The binder covers a largely helical face of a DUF4276 family protein from Methanomicrobiales. An exposed run of aromatic side chains forms the middle of this surface, with a hydrophobic patch to one side and loops rich in lysine and arginine to the other.

Target sequence: MNRLYIFCEGPDDIRFFEGVLREHLQEGYDDIRMIGYAGMKYIRVDGFIRGIGAMGDDYLLVADIDHKRSVKAKKRVLMSRYRELDEQKIIIVIKEIEGWYLAGLDKKASSILGIRYSSSTDRITKERFNQMIPERYSSRIDLMIEIIRLYRIAVAVRRNRSFWFFHTYYLE

Starting minibinder, 67 residues: RLNLLGERSPAEAARINADRLIRDGLLPESERDRAVADMRRLFEFFLGESDGSWDDPRPPFLAAADD

In silico complex, binder last:
């Protein structure tokens, strides 16, 4: 019996993986555990990774590309930070998780939520996402919950290239 | 099923996915070799095995119609 640990930087990432991807990920594992790592010291993340390996379990670490121009450059930074981190376990979100959120909204869902539709979400930032929140939503979290409710993975693979990569390479 | 342990190489994953698209009627058989090459390149890029910028290459989405 195998468990999969998903190291997520923050609550928005956890919410996305839990709400959108858990069922697909769980087809290969008996249990999925999400771990927020932004507040953890680097050595503690390394210790966690070592313990996961010792138990015969698996993990992924999810990170945004930030200001790096290439996946290679971002992975290099992460591996210098987390010495136990396996390069092939790193999932890079381009640009930020908010782009993965929006990617699953088809035109009808976007209209229902009052969000402008675009053919690509590859360049969506947190700042752009916040600007798109309709006034009737009291928080970004409330909007994100509604996005998950209407989410369609088949739409997302066509609108976000890093999501397409993760889904196609790792999940299919 | 899942490729989380890296058991499939980029080339292998590209072949598997191209064949799935052919079975599903989303890719003509005549385009298989090009699709495999394109997907392999995209997988290698997003894995960080190439030096390209994330915003320079235009990876083709074989199942999607973009402008």
């Amino acid at each position: 019996m195998n468990r999969l640990y998903i190291f997520c930087e923050g609550p928005d990432d956890i919410r996305f993986f839990e709400g959108v991807l858990r069922e697909h990920l769980q087809e290969g594992y008996d249990d999925i555990r999400m771990i927020g790592y932004a507040g953890m010291k680097y050595i503690r993340v390394d210790g966690f990774i070592r313990g996961i390996g010792a138990m015969g379990d698996d993990y992924l670490l999810v990170a945004d590309i930030d200001h790096k121009r290439s996946v290679k450059a971002k992975k290099r930074v992460l591996m210098s930070r987390y010495r136990e981190l396996d390069e092939q376990k790193i999932i890079i979100v381009i640009k930020e998780i908010e782009g993965w959120y929006l990617a699953g909204l088809d035109k009808k869902a976007s209209s229902i939520l009052g969000i402008r539709y675009s053919s690509s979400t590859d360049r969506i930032t947190k700042e752009r996402f916040n600007q798109m929140i309709p006034e009737r939503y009291s928080s970004r979290i409330d909007l994100m919950i509604e996005i998950i409710r209407l989410y369609r993975i088949a739409v997302a693979v066509r609108r976000n290239r890093s999501f397409w990569f993760f889904h196609t390479y790792y999940l299919e | 099923r899942l490729n989380l342990l890296g058991e499939r190489s980029p080339a292998e994953a590209a072949r598997i996915n191209a064949d799935r698209l052919i079975r599903d009627g989303l890719l003509p058989e005549s385009e298989r070799d090009r699709a495999v090459a394109d997907m392999r390149r995209l997988f290698e890029f997003f894995l960080g095995e190439s030096d390209g910028s994330w915003d320079d290459p235009r990876p083709p989405f074989l199942a999607a119609a973009d402008d």

All structures and changes in binding described here are predictions, not measurements.

At the start, the binder's second helix lays M39, L42, F43, F46 and L47 against the target's aromatic stretch of W164, F165 and Y169. The binder's N-terminal loop runs along target Y170, while its C-terminal loop sets W54 against target I65 and I94. Each mutant is built on and compared with the reference, the best design so far.

## F43W

F43W is predicted to bind worse than the starting design. On the second helix, either ring contacts target W164, F165, T168 and Y169. Tryptophan adds a hydrogen bond to T168, but binder N17 loses its packing on that residue, suggesting that the larger ring crowds the site.

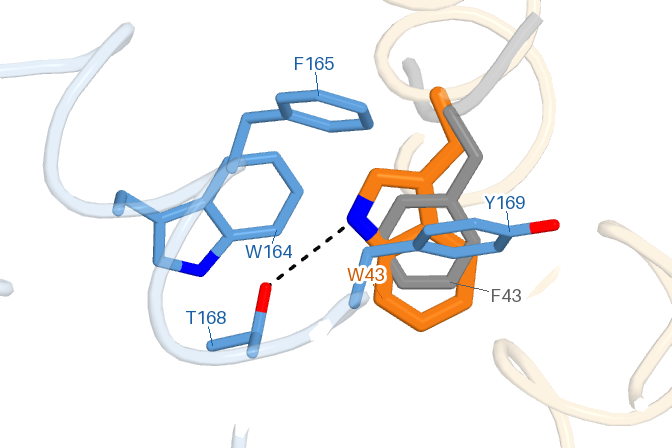
F43W, with the old side chain gray, the new one orange, and target W164, F165, T168 and Y169 blue. Only one of the repeated predictions is pictured each time, with dashes for its possible hydrogen bonds; a bond that most other predictions lack is treated as absent in the text.

## R8L and P59D

With R8L and P59D, both in loops, predicted affinity falls. Leucine keeps the backbone hydrogen bond to target Y169 but cannot replace arginine's bond to the backbone of target E172. Position 59 has no stable target contact either way, yet nearby binder D55 and F61 lose their hold on target R123 and W164. Either mutation could be responsible.

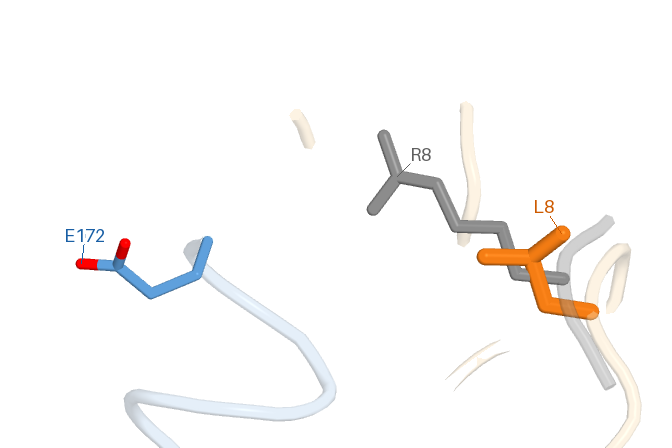
R8L beside target E172.

## G48F and A64L

The pair G48F and A64L is computed to be unfavorable. In the C-terminal loop, F48 only grazes target K72, and L64 gives up alanine's contact with target R158. Binder F46, L47 and W54 also lose interactions, so the added bulk may disturb how the second helix and following loop sit.

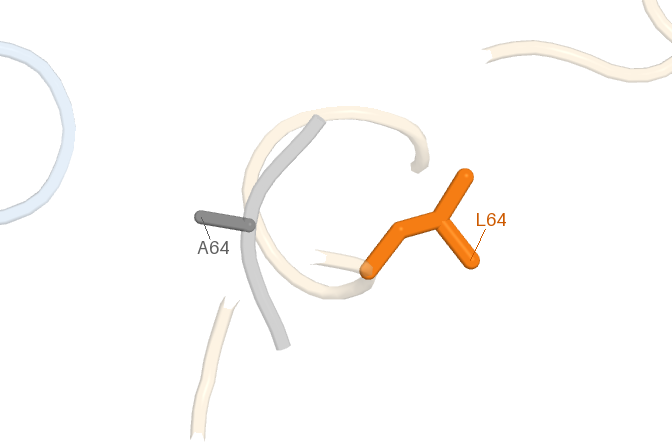
A64L, with the old binder superimposed on the new pose and no target residue near enough to draw.

## R1E

R1E leaves predicted affinity about the same, and the reference stands. Reversing the charge at the binder's first residue trades a salt bridge to target E27 for a glancing contact with target E172. That bridge probably contributes little, as is common at a mobile chain end.

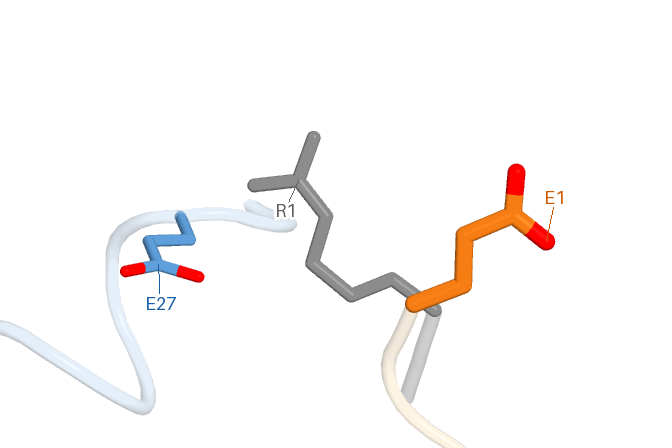
R1E beside target E27.

## R1V and S50Q

Together, R1V and S50Q are computed to be roughly neutral and are not kept. The bridge to target E27 again disappears, and valine merely brushes target Y170, L171 and E172. At loop position 50, glutamine engages target K72 as lightly as serine does.

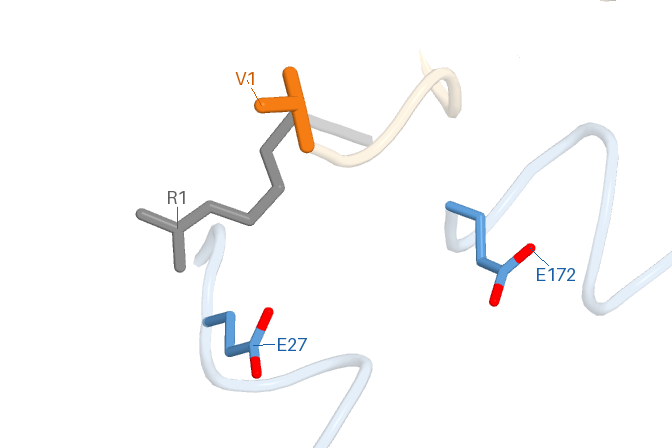
R1V with target E27 and E172.

## N17S

The N17S mutant is predicted to bind about as well as the reference, which stays. Asparagine on the first helix rests against target T168, whereas the shorter serine scarcely reaches it. This contact seems dispensable, so its loss alone is unlikely to explain the F43W result.

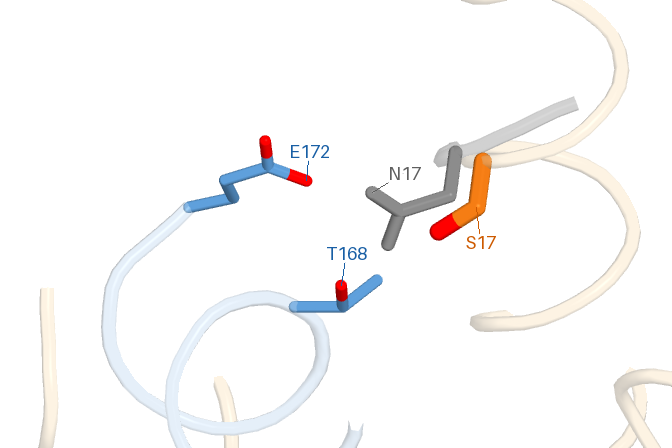
N17S with target T168 and E172.

## L5G and I16R

L5G with I16R is predicted to bind better and becomes the reference. The loop leucine only skims target D58, Q88 and K89, and glycine remains near the last two. On the first helix, R16 comes just within reach of target E172, where isoleucine has no lasting contact. Binder F61 meanwhile loses its packing on target W164. A more flexible loop or a positive charge near the glutamate might help, but these faint contacts do not settle the cause.

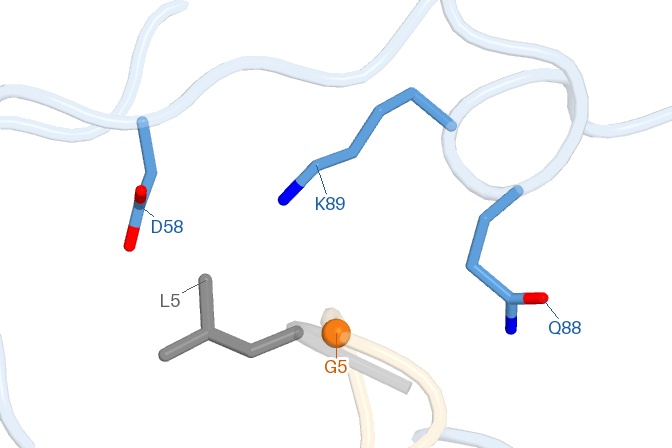
L5G with target D58, Q88 and K89.

## L2V and L62Q

When L2V and L62Q are added, predicted affinity falls. In the N-terminal loop, valine broadens the contact from target L171 to include L25, Y29 and Y170, and binder L4 changes partners. In the C-terminal loop, glutamine loses leucine's packing against target W164. Uncovering that ring is a plausible cost, although the mutations are not tested separately.

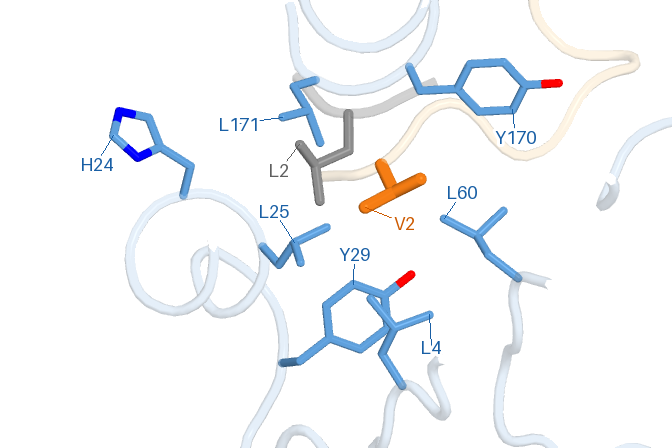
L2V among target residues including L25, Y29, Y170 and L171.

## G48S

G48S is computed to be unfavorable. Glycine hardly touches target V71 and K72, whereas serine lies against K72 and hydrogen bonds to target K75 and E87. Contacts also shift in the binder's N-terminal loop. The added bonds do not explain the result; perhaps the turn out of the second helix needs glycine's backbone freedom.

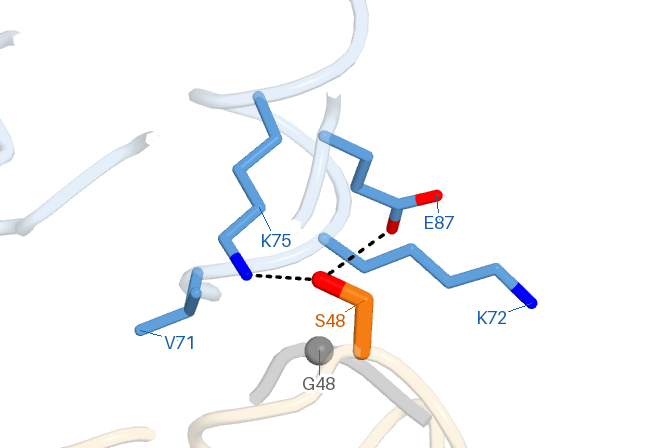
G48S with target V71, K72, K75 and E87.

## L2W and F46D

The mutant carrying L2W and F46D is predicted to bind worse. Tryptophan extends beyond target L171 to H24, L25, G28 and Y29. On the second helix, F46 sits among target I94, R161, S162 and F165; aspartate keeps F165 and forms a salt bridge with R161, but loses the others. Putting a charge in place of a well-packed ring is the likelier liability, though it is not isolated here.

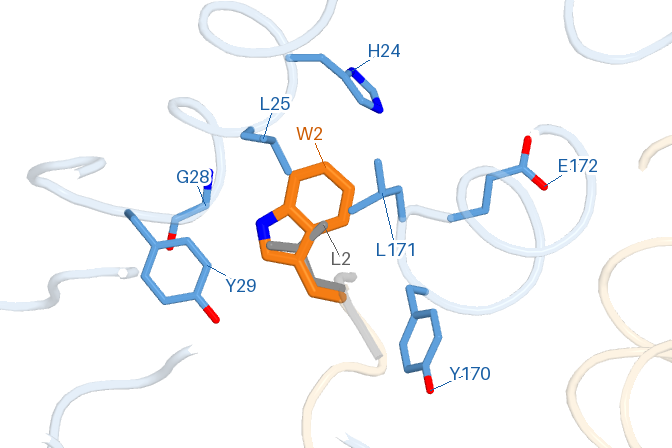
L2W among target residues including H24, L25, G28, Y29 and L171.

## A64Q

A64Q makes no appreciable difference to predicted affinity and is not retained. In this reference, alanine near the binder's C-terminus only grazes target R158, and glutamine finds no stable partner. There appears to be little to lose here.

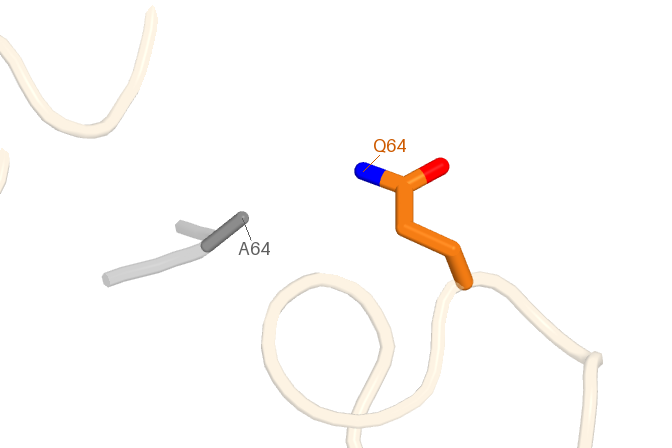
A64Q, with the old binder overlaid on the new pose and no target residue within drawing range.

## F43I and F45L

With F43I and F45L, predicted affinity rises, and both second-helix mutations are carried forward. Isoleucine keeps target W164, F165 and Y169 but releases T168, while position 45 stays in light contact with target V71. Given F43W, a compact aliphatic side chain may fit these rings better than a bulky aromatic one, although F45L could share the credit. The N-terminal loop also resettles, with binder L2 gaining target L4 and L25, and binder L4 leaving target L4 and Y29.

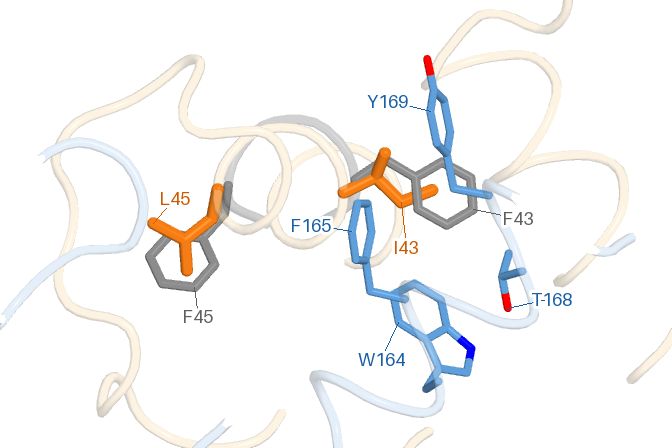
F43I and F45L with target W164, F165, T168 and Y169.

## L47A

L47A is computed to be about neutral, so the reference keeps leucine. At the end of the second helix, alanine loses target Y169 but preserves the contact with target F165 and the backbone hydrogen bond to target K75. The backbone may matter more here than side-chain length.

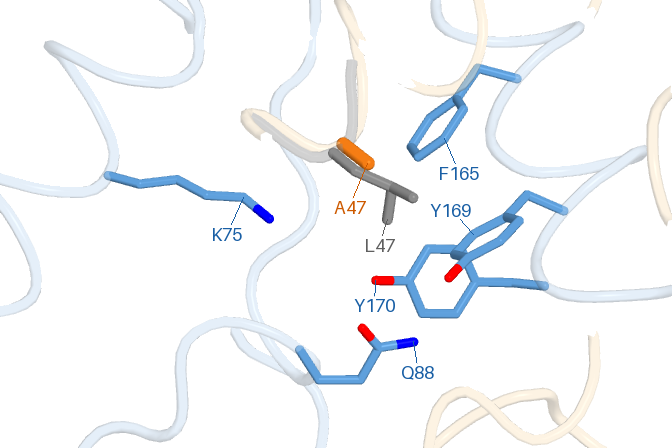
L47A with target K75, Q88, F165, Y169 and Y170.

## G52A

G52A is computed to be favorable and joins the reference. Both glycine and alanine only brush target R69 and S70, so direct contact offers no explanation. Alanine restricts the backbone and may steady the loop leading to binder W54. Elsewhere, binder L45 settles onto target V71, and binder F46 gains target S162 and a backbone hydrogen bond to K75, while binder A13 and W54 lose target Y169 and R123, respectively.

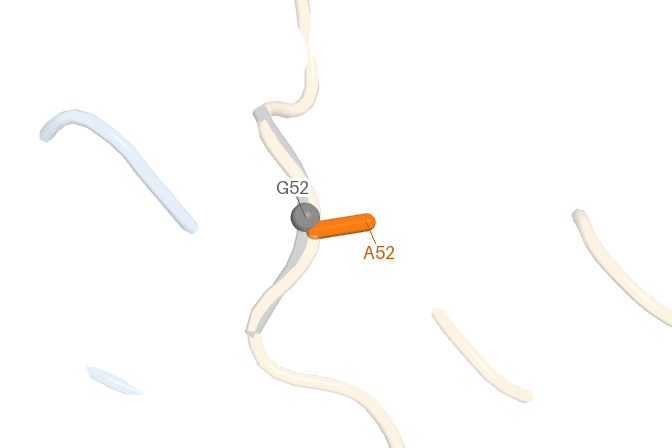
G52A, with no target residue close enough to show.

## L42G and S50T

L42G combined with S50T is predicted to bind worse. Leucine on the second helix covers target R161 and W164, whereas glycine barely reaches W164, and binder L45 loses target V71. Threonine, like serine, only skims target K72. The glycine is the more probable cause, since it removes packing and tends to destabilize helices.

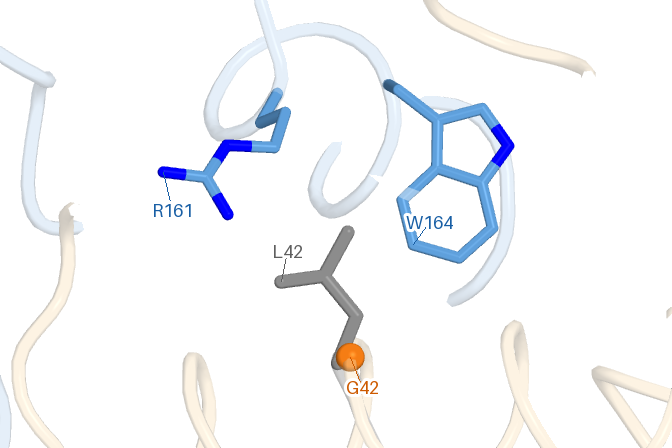
L42G with target R161 and W164.

## L2I and W54F

For L2I and W54F, predicted affinity falls. Isoleucine retains target L25 and Y29 but loses target L4, Y170 and L171, and its binder neighbors N3 and L4 shed contacts too. Phenylalanine still reaches target I65 and I94 and keeps the backbone bond to R161, but lacks tryptophan's packing on target R69 and K95 and its hydrogen bonds to the K68 and R69 backbone. The indole's size and NH group seem suited to this site, though either loop could account for the decline.

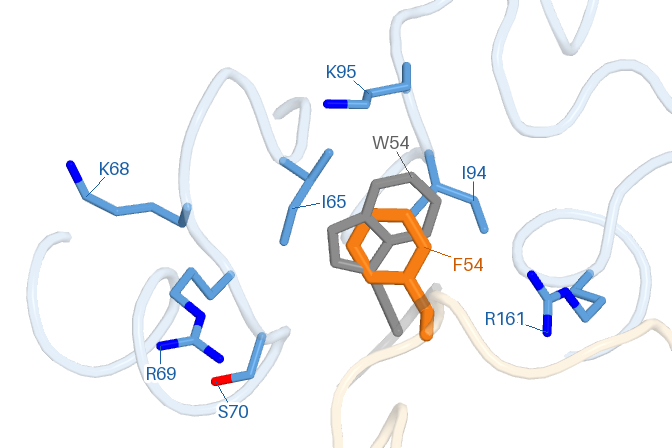
W54F with target I65, K68, R69, S70, I94, K95 and R161.

## The final design

The best design carries L5G, I16R, F43I, F45L and G52A, and is predicted to bind far better than the start.

Final sequence: RLNLGGERSPAEAARRNADRLIRDGLLPESERDRAVADMRRLIELFLGESDASWDDPRPPFLAAADD

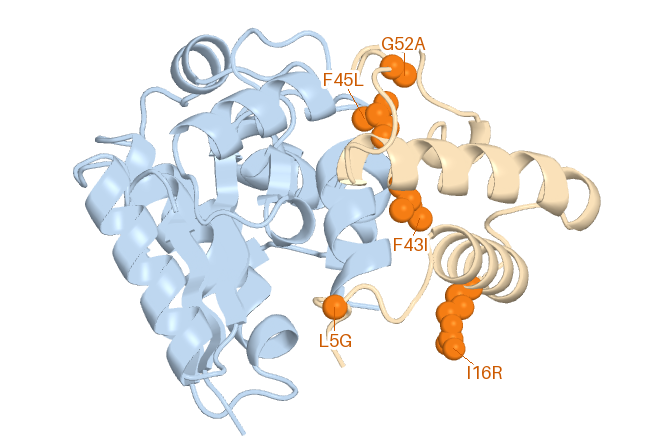
The whole final complex, with the target pale blue, the binder pale orange and the mutated side chains as orange spheres.

## What this target wants

The predictions favor a hydrophobic helix across target W164, F165 and Y169, built from binder M39, L42, a compact I43 and an aromatic F46, with L45 beside target V71. Position 47 tolerates alanine. On one flank, they favor tryptophan at 54, which combines packing with a hydrogen bond to the target backbone, supported by alanine at 52, glycine at 48 and leucine at 62. On the other, binder L2 and L4 cover the hydrophobic patch, while N3, R8 and R20 make polar contacts with the target's C-terminal end.

Designs fare worse in the predictions when they include tryptophan at 43, aspartate at 46, glycine at 42, a smaller ring at 54 or a replacement for G48, though several of these are tested only in pairs. The salt bridge from binder R1 appears expendable, and extra hydrogen bonds or salt bridges do not by themselves ensure a higher predicted affinity.